# Designing an antibody Fv against an Alba-like protein

## The starting design

The starting design is an antibody Fv of 241 residues, directed at the DNA/RNA-binding protein Alba-like domain-containing protein of Arcella intermedia. Every structure here is computed, not measured, and so is every verdict on whether binding rises, falls or holds.

Target sequence: MSLFFYVDLATRFLEKGEHTVTLSALGFAITTAVTIAEILKGQDVVKIERIKTSLTTATDQNTQKPKIDIILRKSDNFNTVIEKKKTLAAENKAIREALNAVREKVQERIGKKST

Starting Fv: VH: QVQLVQSGAEVKKPGSSVKVSCKASGGSIIFFVISWVRQAPGQGLEWMGWIIAISGATNYAQKFQGRVIITADESSNTAYMELNSLKSEDTAVYYCAKLPTFNFPVTHPSGTDNEDIWGQGTMVTVSS VL: DIVLTQTPLSLPVSLGDQASISCRSSQSVINLNGEDSLHWYLQKPGQSPKLLIYKVSNRDSGVPDRFSGSGSGTDFTLKISRVEAEDLGVYFCSQEDTDNRVTFGAGTKLELK

Structure prediction before any mutation:
């Protein structure tokens, strides 16, 4: 799944009244968690409330791996940012539906011309 | 206490479709990842797909890609699984379940992510 | 998809026996958090499946301590130290991959001799 899938998921949980969401990752997945957090922060959707780090033992390698937990909270501008995102999404959906309707009519005409 | 209650048994002809419902009570479905799992008579469990109800995002097992549609409706607090182009091999008990989602890196704070919740199952029989 | 191979497929026992069920995965089941994403479910006759053990060795709430899970990499084991009548049924291992896709083993039927 793309990073933006998780960005959207975190945003939706916050919108539905969750106070916080947590990003958790171990080892090389930490870069993914930090990237998601920074995307949300750059969009002004969240503030980073807390970052917790630890070491844990990977079960199959008997080695320690770093772990991160990033606790995110709504930004001061959350509602404004969310309304803007919803407006853009509605406009893009309407455009895609209009394009698909045109494509369907074109395919119908092509089918009628064939024998 | 969250419960999942499924629609009743159905008998279908080959080539038709079935839509099974899964109503949540004791909590809002939007906070769940709902899986659909089927079990043919005398056989094992077969995962069909899931929906993340809050986003509407779905993931389907390759075997069912193109035949299965999983949806959720917040207003009725109900998830649905529709299976098209039914064959006799689709005769099974169909379960909806909130399965633990241990590999989601984004966790919501409501605290039920480790709990599994299963519907009672819906028998779907496909015969001529 | 990751294939889970359970052995044995049928395990006849007497009450009080120790039982051991194997689950082998076709590839590593380590999740993005570095944990083995391998779980065990029990389906008692006429019932829906129910989570028994998650992430290899963690017992779900209400699961007796006679159940234990172990393993790493691709080889996992469920043990029952002393089988009781309520333990009879079909045991499934399952895994969740990094795309959150789920697969189940074929099941092991624990039944009386």
């Amino acid at each position: 799944m793309s990073l933006f899938f998780y960005v959207d998921l975190a945003t939706r949980f916050l919108e539905k009244g969750e106070h916080t969401v947590t990003l958790s990752a171990l080892g090389f997945a930490i870069t993914t968690a930090v990237t998601i957090a920074e995307i949300l922060k750059g969009q002004d959707v969240v503030k980073i409330e807390r970052i917790k780090t630890s070491l844990t033992t990977a079960t199959d390698q008997n080695t320690q791996k770093p772990k991160i937990d990033i606790i995110l909270r709504k930004s001061d501008n959350f509602n404004t940012v969310i309304e803007k995102k919803k407006t853009l999404a509605a406009e893009n959906k309407a455009i895609r539906e209009a394009l698909n309707a045109v494509r369907e009519k074109v395919q119908e005409r092509i089918g009628k011309k064939s024998t | 206490q969250v419960q999942l209650v499924q629609s009743g048994a159905e008998v279908k002809k080959p080539g038709s479709s079935v839509k099974v419902s899964c109503k949540a009570s004791g909590g809002s479905i939007i906070f769940f990842v709902i899986s659909w799992v089927r079990q043919a008579p005398g056989q094992g469990l077969e995962w069909m797909g899931w929906i993340i109800a809050i986003s509407g995002a779905t993931n389907y097992a390759q075997k069912f890609q193109g035949r299965v549609i999983i949806t959720a409706d917040e207003s009725s607090n109900t998830a649905y699984m529709e299976l098209n182009s039914l064959k006799s091999e689709d005769t099974a008990v169909y379960y909806c379940a909130k399965l633990p989602t241990f590999n989601f890196p984004v966790t919501h704070p409501s605290g039920t992510d480790n709990e599994d919740i299963w519907g009672q199952g819906t028998m779907v029989t496909v015969s001529s | 998809d990751i294939v889970l191979t359970q052995t044995p497929l049928s395990l006849p026992v007497s009450l009080g026996d120790q039982a051991s069920i194997s689950c082998r995965s076709s590839q590593s089941v380590i999740n993005l958090n570095g944990e083995d994403s391998l779980h065990w479910y029990l389906q008692k006759p006429g019932q829906s499946p129910k989570l028994l053990i998650y992430k290899v060795s963690n017992r779900d709430s209400g699961v007796p301590d006679r159940f234990s899970g172990s393993g790493s990499g691709t080889d996992f084991t469920l043990k029952i130290s002393r089988v009781e009548a309520e333990d009879l049924g079909v045991y499934f291992c399952s895994q969740e991959d990094t795309d959150n896709r789920v697969t189940f083993g074929a099941g092991t039927k624990l039944e009386l001799k």

Residues are numbered sequentially along each chain, not by an antibody scheme.

The heavy chain supplies most of the interface. Its first two CDRs lie against a target helix: heavy-chain I30, F31, I52, I54 and A57 together cover target F5, R12, F13 and K16. Heavy-chain W50 meets target M1, and framework E74 forms a salt bridge with target K16.

In CDR-H3, heavy-chain V106 nestles among target Y6, L9, A10, F13 and L23, while heavy-chain P105 and T107 pair backbone to backbone with S24 and T22 of a target strand. Light-chain N33 rests on target L26.

Each step tests a replacement on the best design so far, called the reference.

## Step 1: light-chain N33->D

Introducing light-chain N33->D is predicted to leave affinity about the same. The asparagine in CDR-L1 packs against target L26, whereas the similarly sized but charged aspartate only grazes target L26, F28 and A29.

The Fv also shifts. Heavy-chain P105 reaches target I36, light-chain E35 meets target K65, and the backbone of light-chain S57 hydrogen-bonds to target T59. These gains may offset the looser local fit. The reference stays as it is.

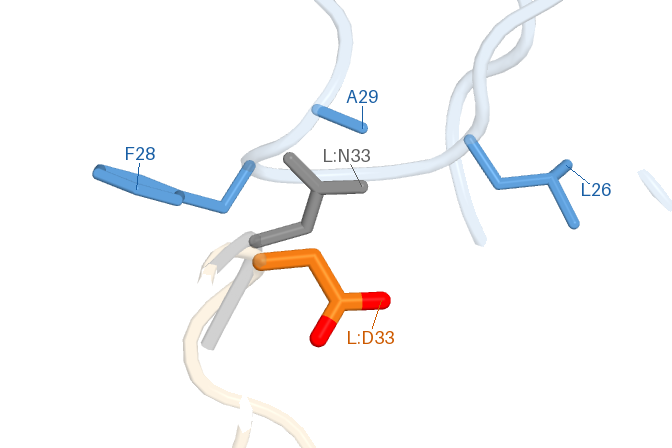
Light-chain N33->D near target L26, F28 and A29, with the old binder laid onto the new pose; in close-ups the old side chain is gray, the new one orange and target residues blue. These views use one predicted model apiece and draw its polar contacts as dashes; the description keeps to bonds found in a majority of the models.

## Step 2: heavy-chain P105->N

The heavy-chain P105->N variant shows reduced predicted binding. The proline packs on target Y6 and shares a backbone hydrogen bond with target S24. With asparagine, the complex cannot be placed reliably.

Proline offers a nonpolar ring and restricts the backbone, so the polar, more flexible asparagine plausibly costs both packing and loop shape. Proline stays.

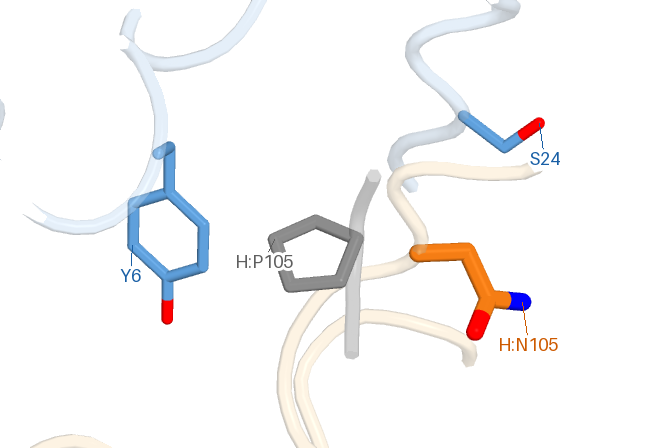
Heavy-chain P105->N beside target Y6 and S24.

## Step 3: heavy-chain F31->N

Computationally, the binder carrying heavy-chain F31->N compares unfavorably with the reference. This CDR-H1 phenylalanine lies against target F13 and K16, and the variant yields no dependable binding geometry.

An aromatic ring can cover both another ring and the hydrocarbon stem of a lysine. A small amide probably cannot do the same job, and the replacement is dropped.

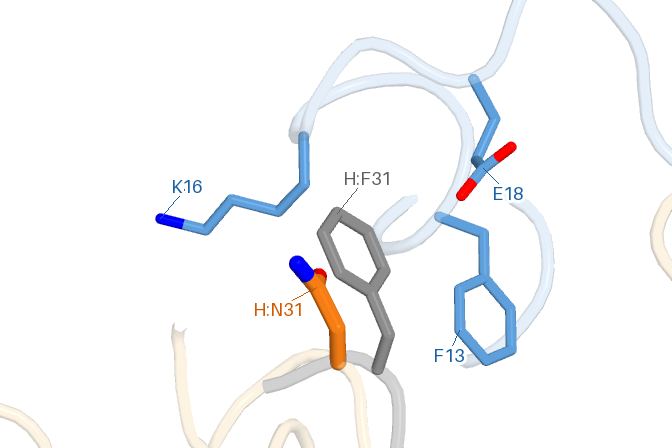
Heavy-chain F31->N with target F13, K16 and E18.

## Step 4: heavy-chain S55->G

Heavy-chain S55->G has essentially no effect on modelled binding. The serine, in CDR-H2, only brushes target F5, D8 and R12, and glycine keeps just a faint contact with R12. In this design the side chain seems to contribute little, so little is lost by removing it. The reference keeps serine.

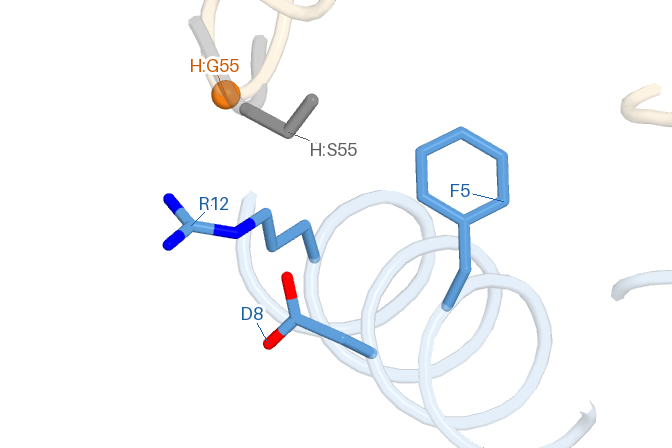
Heavy-chain S55->G facing target F5, D8 and R12.

## Step 5: heavy-chain T107->F

Introducing heavy-chain T107->F lowers the predicted affinity. The threonine engages the backbone of target T22 through both its own backbone and its hydroxyl. The phenylalanine variant has no trustworthy pose, so its contacts cannot be read.

One possibility is that a broad, rigid ring fits poorly where CDR-H3 runs close along the target strand. The replacement is set aside.

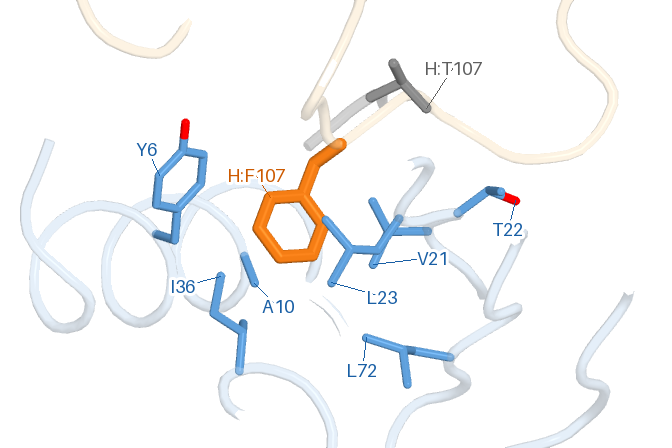
Heavy-chain T107->F among target residues including V21, T22 and L23.

## Step 6: light-chain N100->F

The light-chain N100->F variant shows improved binding in the model. The asparagine, in CDR-L3, makes only glancing contact with target M1 and Y6. Phenylalanine packs against target M1 and F5, and its larger, nonpolar surface appears to suit this methionine and aromatic patch.

CDR-L1 gains as well: light-chain N33 hydrogen-bonds to the backbone of target L26, and the backbone of light-chain G34 bonds to target K65. This variant becomes the reference.

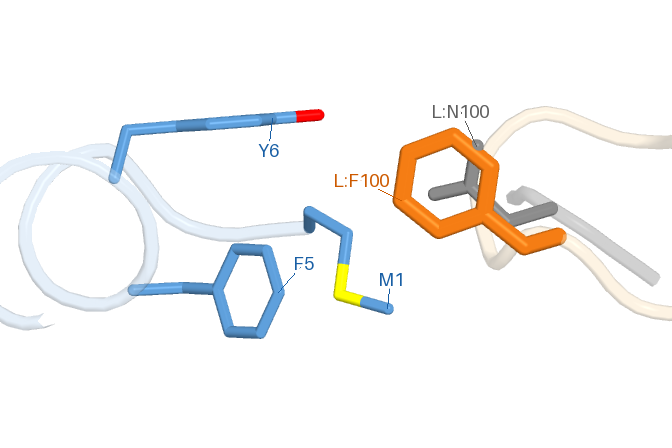
Light-chain N100->F next to target M1, F5 and Y6.

## Step 7: heavy-chain P105->R

The binder carrying heavy-chain P105->R is computed to bind far less well than the reference. Proline still rests on target Y6, while the arginine variant settles into no convincing pose. A long, charged side chain is probably a poor substitute for a compact ring, and it also frees the loop backbone. The reference is unchanged.

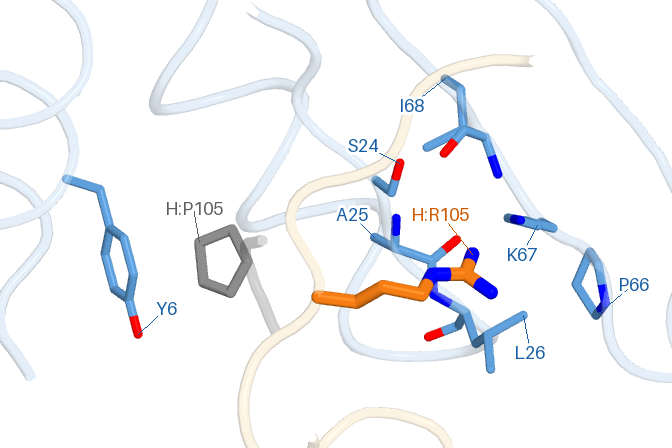
Heavy-chain P105->R laid onto the earlier design's pose, near target Y6, S24, A25 and L26.

## Step 8: heavy-chain P105->A

In this binder, heavy-chain P105->A severely impairs predicted binding. Once again, a proline packed on target Y6 gives way to a complex of uncertain geometry.

Alanine is small and nonpolar, so excess bulk or polarity cannot be the whole explanation at this position. What asparagine, arginine and alanine all lack is the ring, which points to its packing, its backbone constraint or both. Proline is retained.

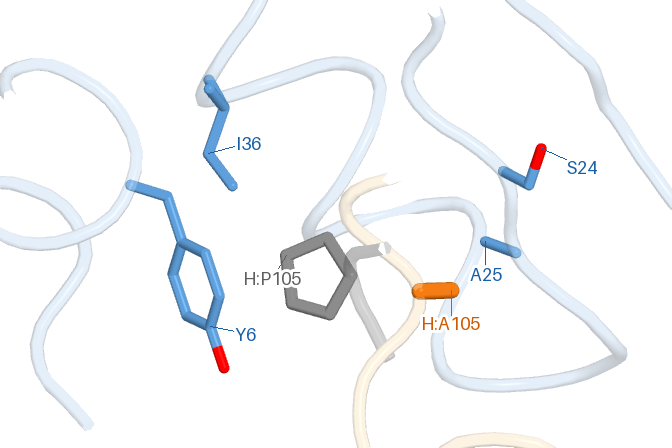
Heavy-chain P105->A laid onto the earlier design's pose, with target Y6, S24, A25 and I36.

## Step 9: heavy-chain S55->G

Introducing heavy-chain S55->G into the present reference lowers its predicted affinity. Serine now packs against target R12, and glycine hardly reaches it. A new contact between heavy-chain F104 and target Y6 does not appear to compensate.

The same replacement is neutral in step 4, where serine has less contact to lose. The cost of a replacement can thus depend on the rest of the design. Glycine is not carried forward.

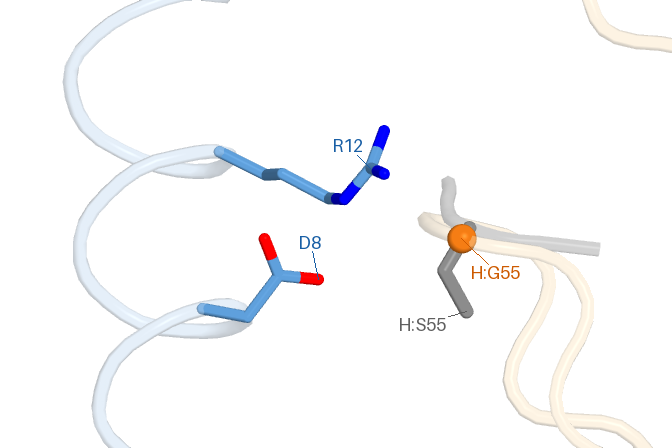
Heavy-chain S55->G beside target D8 and R12.

## Step 10: heavy-chain I54->W

The heavy-chain I54->W variant shows weaker computed binding. Isoleucine fits against target R12, F13 and K16, and its backbone hydrogen-bonds to R12. With tryptophan, the model finds no reliable arrangement.

The isoleucine already sits close to the helix, so the much larger indole may simply lack room. Isoleucine stays.

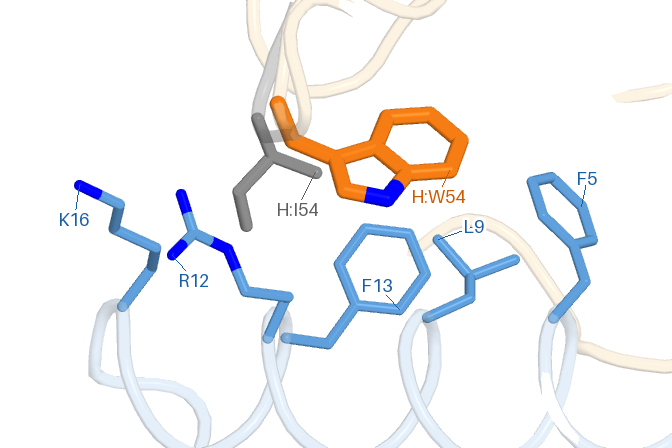
Heavy-chain I54->W against target F5, L9, R12, F13 and K16.

## Step 11: heavy-chain S55->L

Computationally, the binder carrying heavy-chain S55->L binds far better than the reference. Where serine packs only on target R12, leucine lies across target F5, D8 and L9.

These residues sit on neighboring turns of the helix, and F5 and L9 offer a hydrophobic surface that serine is too short and polar to cover well. Burying that surface is the likely source of the gain. The variant, which retains light-chain F100, is the new reference.

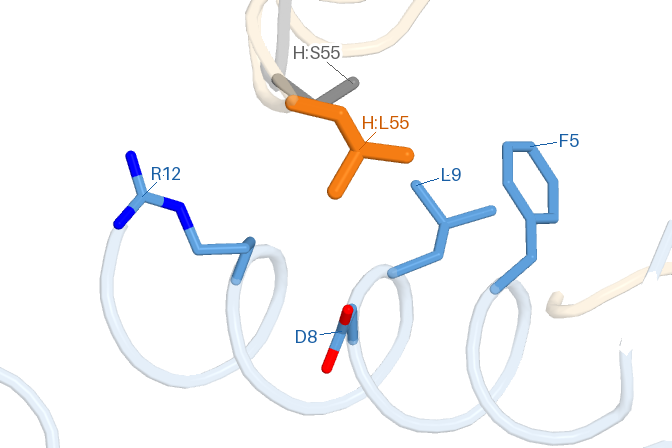
Heavy-chain S55->L with target F5, D8, L9 and R12.

## Step 12: light-chain N58->S

Light-chain N58->S makes no appreciable difference to predicted binding. The CDR-L2 asparagine packs on target T59 and hydrogen-bonds to it, whereas the shorter serine holds no lasting contact with the target. Light-chain F100 also loses its packing on target F5.

The bond to a target loop may be worth little because water can take its place, but the contacts do not explain why the F5 loss is tolerated. The reference keeps asparagine.

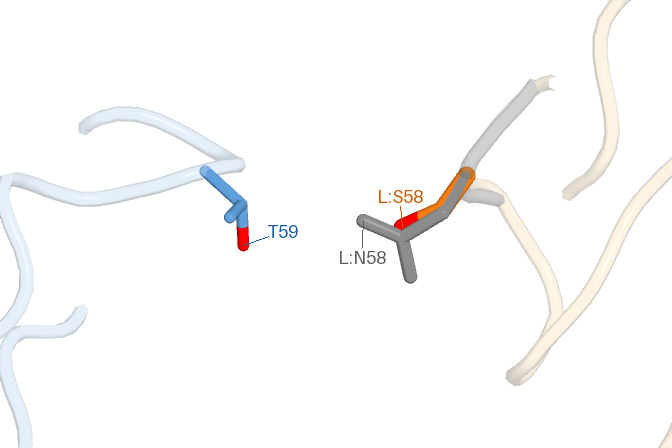
Light-chain N58->S near target T59.

## Step 13: heavy-chain P109->Q

Introducing heavy-chain P109->Q is expected to preserve affinity. In the reference this proline packs on target E18, and glutamine trades that contact for a hydrogen bond from its backbone to the same residue.

Unlike proline, glutamine has a backbone NH to donate, and the exchange seems about even. This CDR-H3 proline therefore looks more replaceable than heavy-chain P105. With no gain, the reference stands.

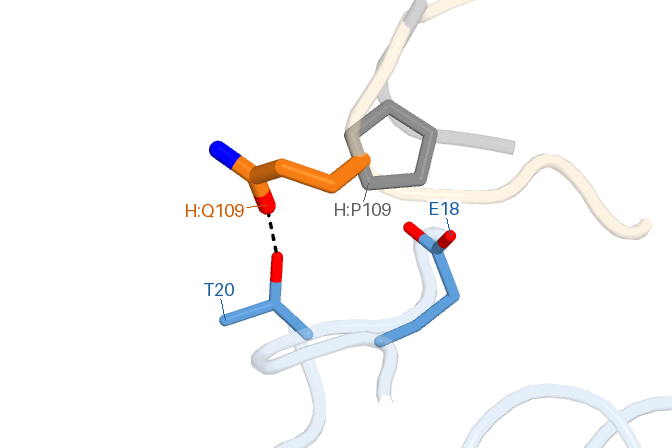
Heavy-chain P109->Q beside target E18 and T20.

## Step 14: heavy-chain L55->F

The heavy-chain L55->F variant shows reduced modelled binding. Phenylalanine keeps leucine's contacts with target F5, D8 and L9 and adds R12. However, the Fv moves, and heavy-chain V106 loses its packing on target L9.

The ring seems to be accommodated at the expense of the fit nearby, so touching more residues need not help. Of the side chains tried here, leucine appears best matched in size, and it stays.

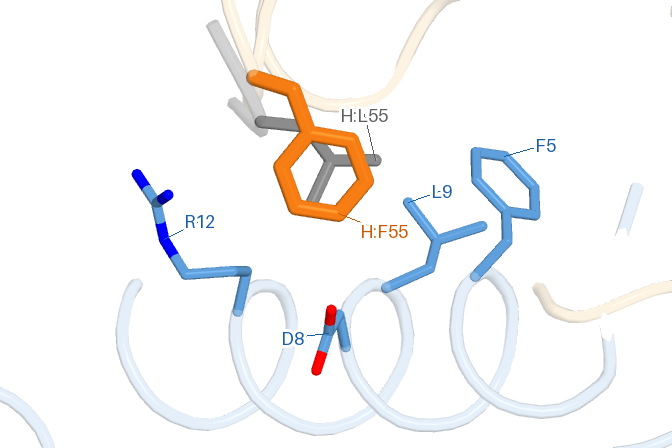
Heavy-chain L55->F across target F5, D8, L9 and R12.

## Step 15: light-chain F100->V

The binder carrying light-chain F100->V compares very unfavorably with the reference in the predictions. Phenylalanine here spans target M1, F5 and Y6, while valine only skims M1. Heavy-chain L55 picks up packing on target R12, evidently too little to make up the difference.

Valine is nonpolar but, like the original asparagine, short. The position seems to need reach, and perhaps an aromatic face, so phenylalanine is kept.

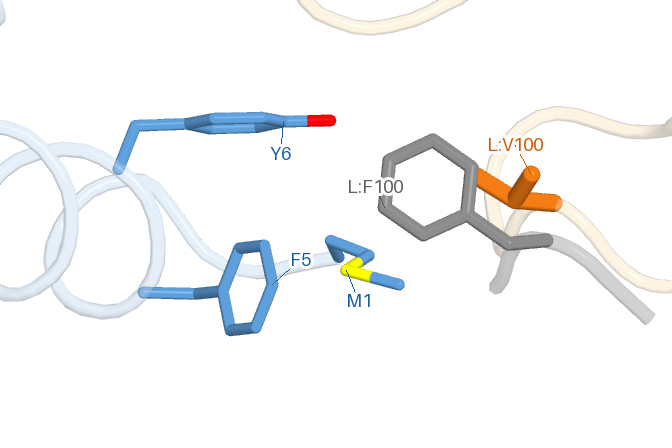
Light-chain F100->V with target M1, F5 and Y6.

## Step 16: heavy-chain T107->K

In this binder, heavy-chain T107->K improves predicted binding. Lysine gives up threonine's hydroxyl bond but keeps the backbone pairing with target T22, and it packs along target T22 and S24. Its slim, flexible chain may lie on the strand in a way the phenylalanine of step 5 cannot. No salt bridge appears, so packing is a likelier explanation than charge.

Elsewhere, heavy-chain P105 gains target I36, and light-chain L32 pairs backbone to backbone with target A29. Light-chain F100 loses its packing on target M1 and F5, so the improvement is the net result of several changes in contact. This variant becomes the reference.

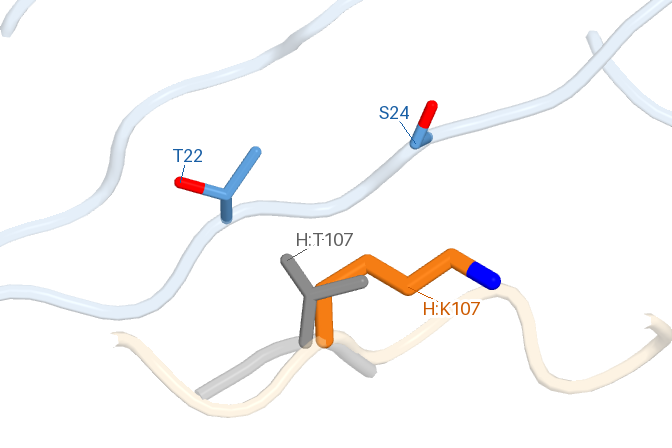
Heavy-chain T107->K along target T22 and S24.

## Step 17: heavy-chain P105->R

Introducing heavy-chain P105->R into this reference sharply lowers its predicted affinity. Arginine keeps the backbone hydrogen bond to target S24 but loses proline's packing on target Y6 and I36.

Heavy-chain P109 also comes away from target E18, and light-chain L32 and T98 lose their backbone bonds to target A29 and M1, respectively. Light-chain D99 gains packing on target M1, and F100 regains target F5, without rescuing the result. Backbone pairing alone seems insufficient, and proline stays.

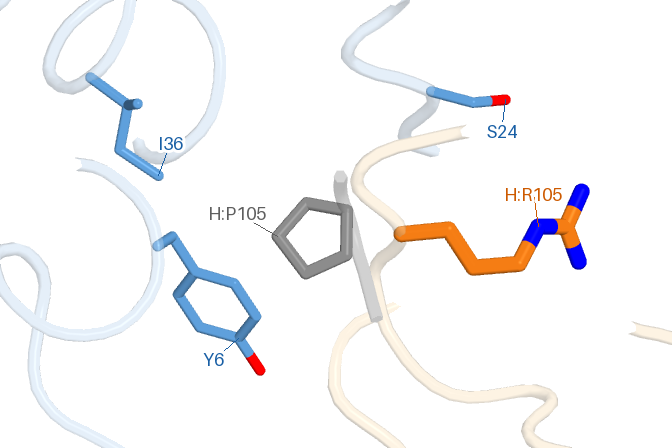
Heavy-chain P105->R with target Y6, S24 and I36.

## The final design

The best design overall is the step 16 variant, which carries light-chain N100->F + heavy-chain S55->L + heavy-chain T107->K. It is predicted to bind far better than the starting Fv, and its interface is modelled with confidence.

Final Fv: VH: QVQLVQSGAEVKKPGSSVKVSCKASGGSIIFFVISWVRQAPGQGLEWMGWIIAILGATNYAQKFQGRVIITADESSNTAYMELNSLKSEDTAVYYCAKLPTFNFPVKHPSGTDNEDIWGQGTMVTVSS VL: DIVLTQTPLSLPVSLGDQASISCRSSQSVINLNGEDSLHWYLQKPGQSPKLLIYKVSNRDSGVPDRFSGSGSGTDFTLKISRVEAEDLGVYFCSQEDTDFRVTFGAGTKLELK

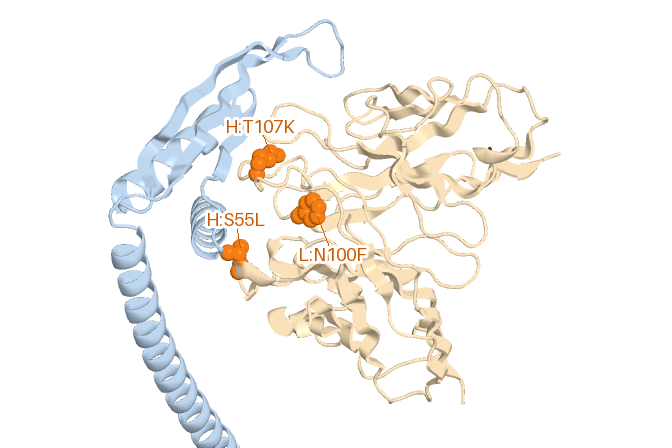
The whole final complex, with the target in pale blue, the binder in pale orange and the side chains that differ from the start as orange spheres.

## What this target wants from a binder

The predictions favor well-fitted nonpolar cover of the target helix from F5 to K16. That means an aromatic ring at heavy-chain 31 against target F13 and K16, isoleucine at heavy-chain 54, and leucine at heavy-chain 55 over target F5, D8 and L9. Heavy-chain V106 and the salt bridge from heavy-chain E74 to target K16 persist in the final model, though no step tests them.

Along the target strand, they favor CDR-H3 backbone pairing with T22 and S24, with proline at heavy-chain 105 against target Y6 and I36, and a long, flexible lysine at heavy-chain 107. At light-chain 100, near the target's N-terminus, phenylalanine is preferred to shorter side chains, although its own packing varies between models and is not evident in the final one.

Light-chain 33 and 58 and heavy-chain 109 each tolerate the replacement tried, without benefit. The predictions argue against replacing heavy-chain P105, shrinking heavy-chain F31 or light-chain F100, and putting bulky aromatic rings at heavy-chain 54, 55 or 107.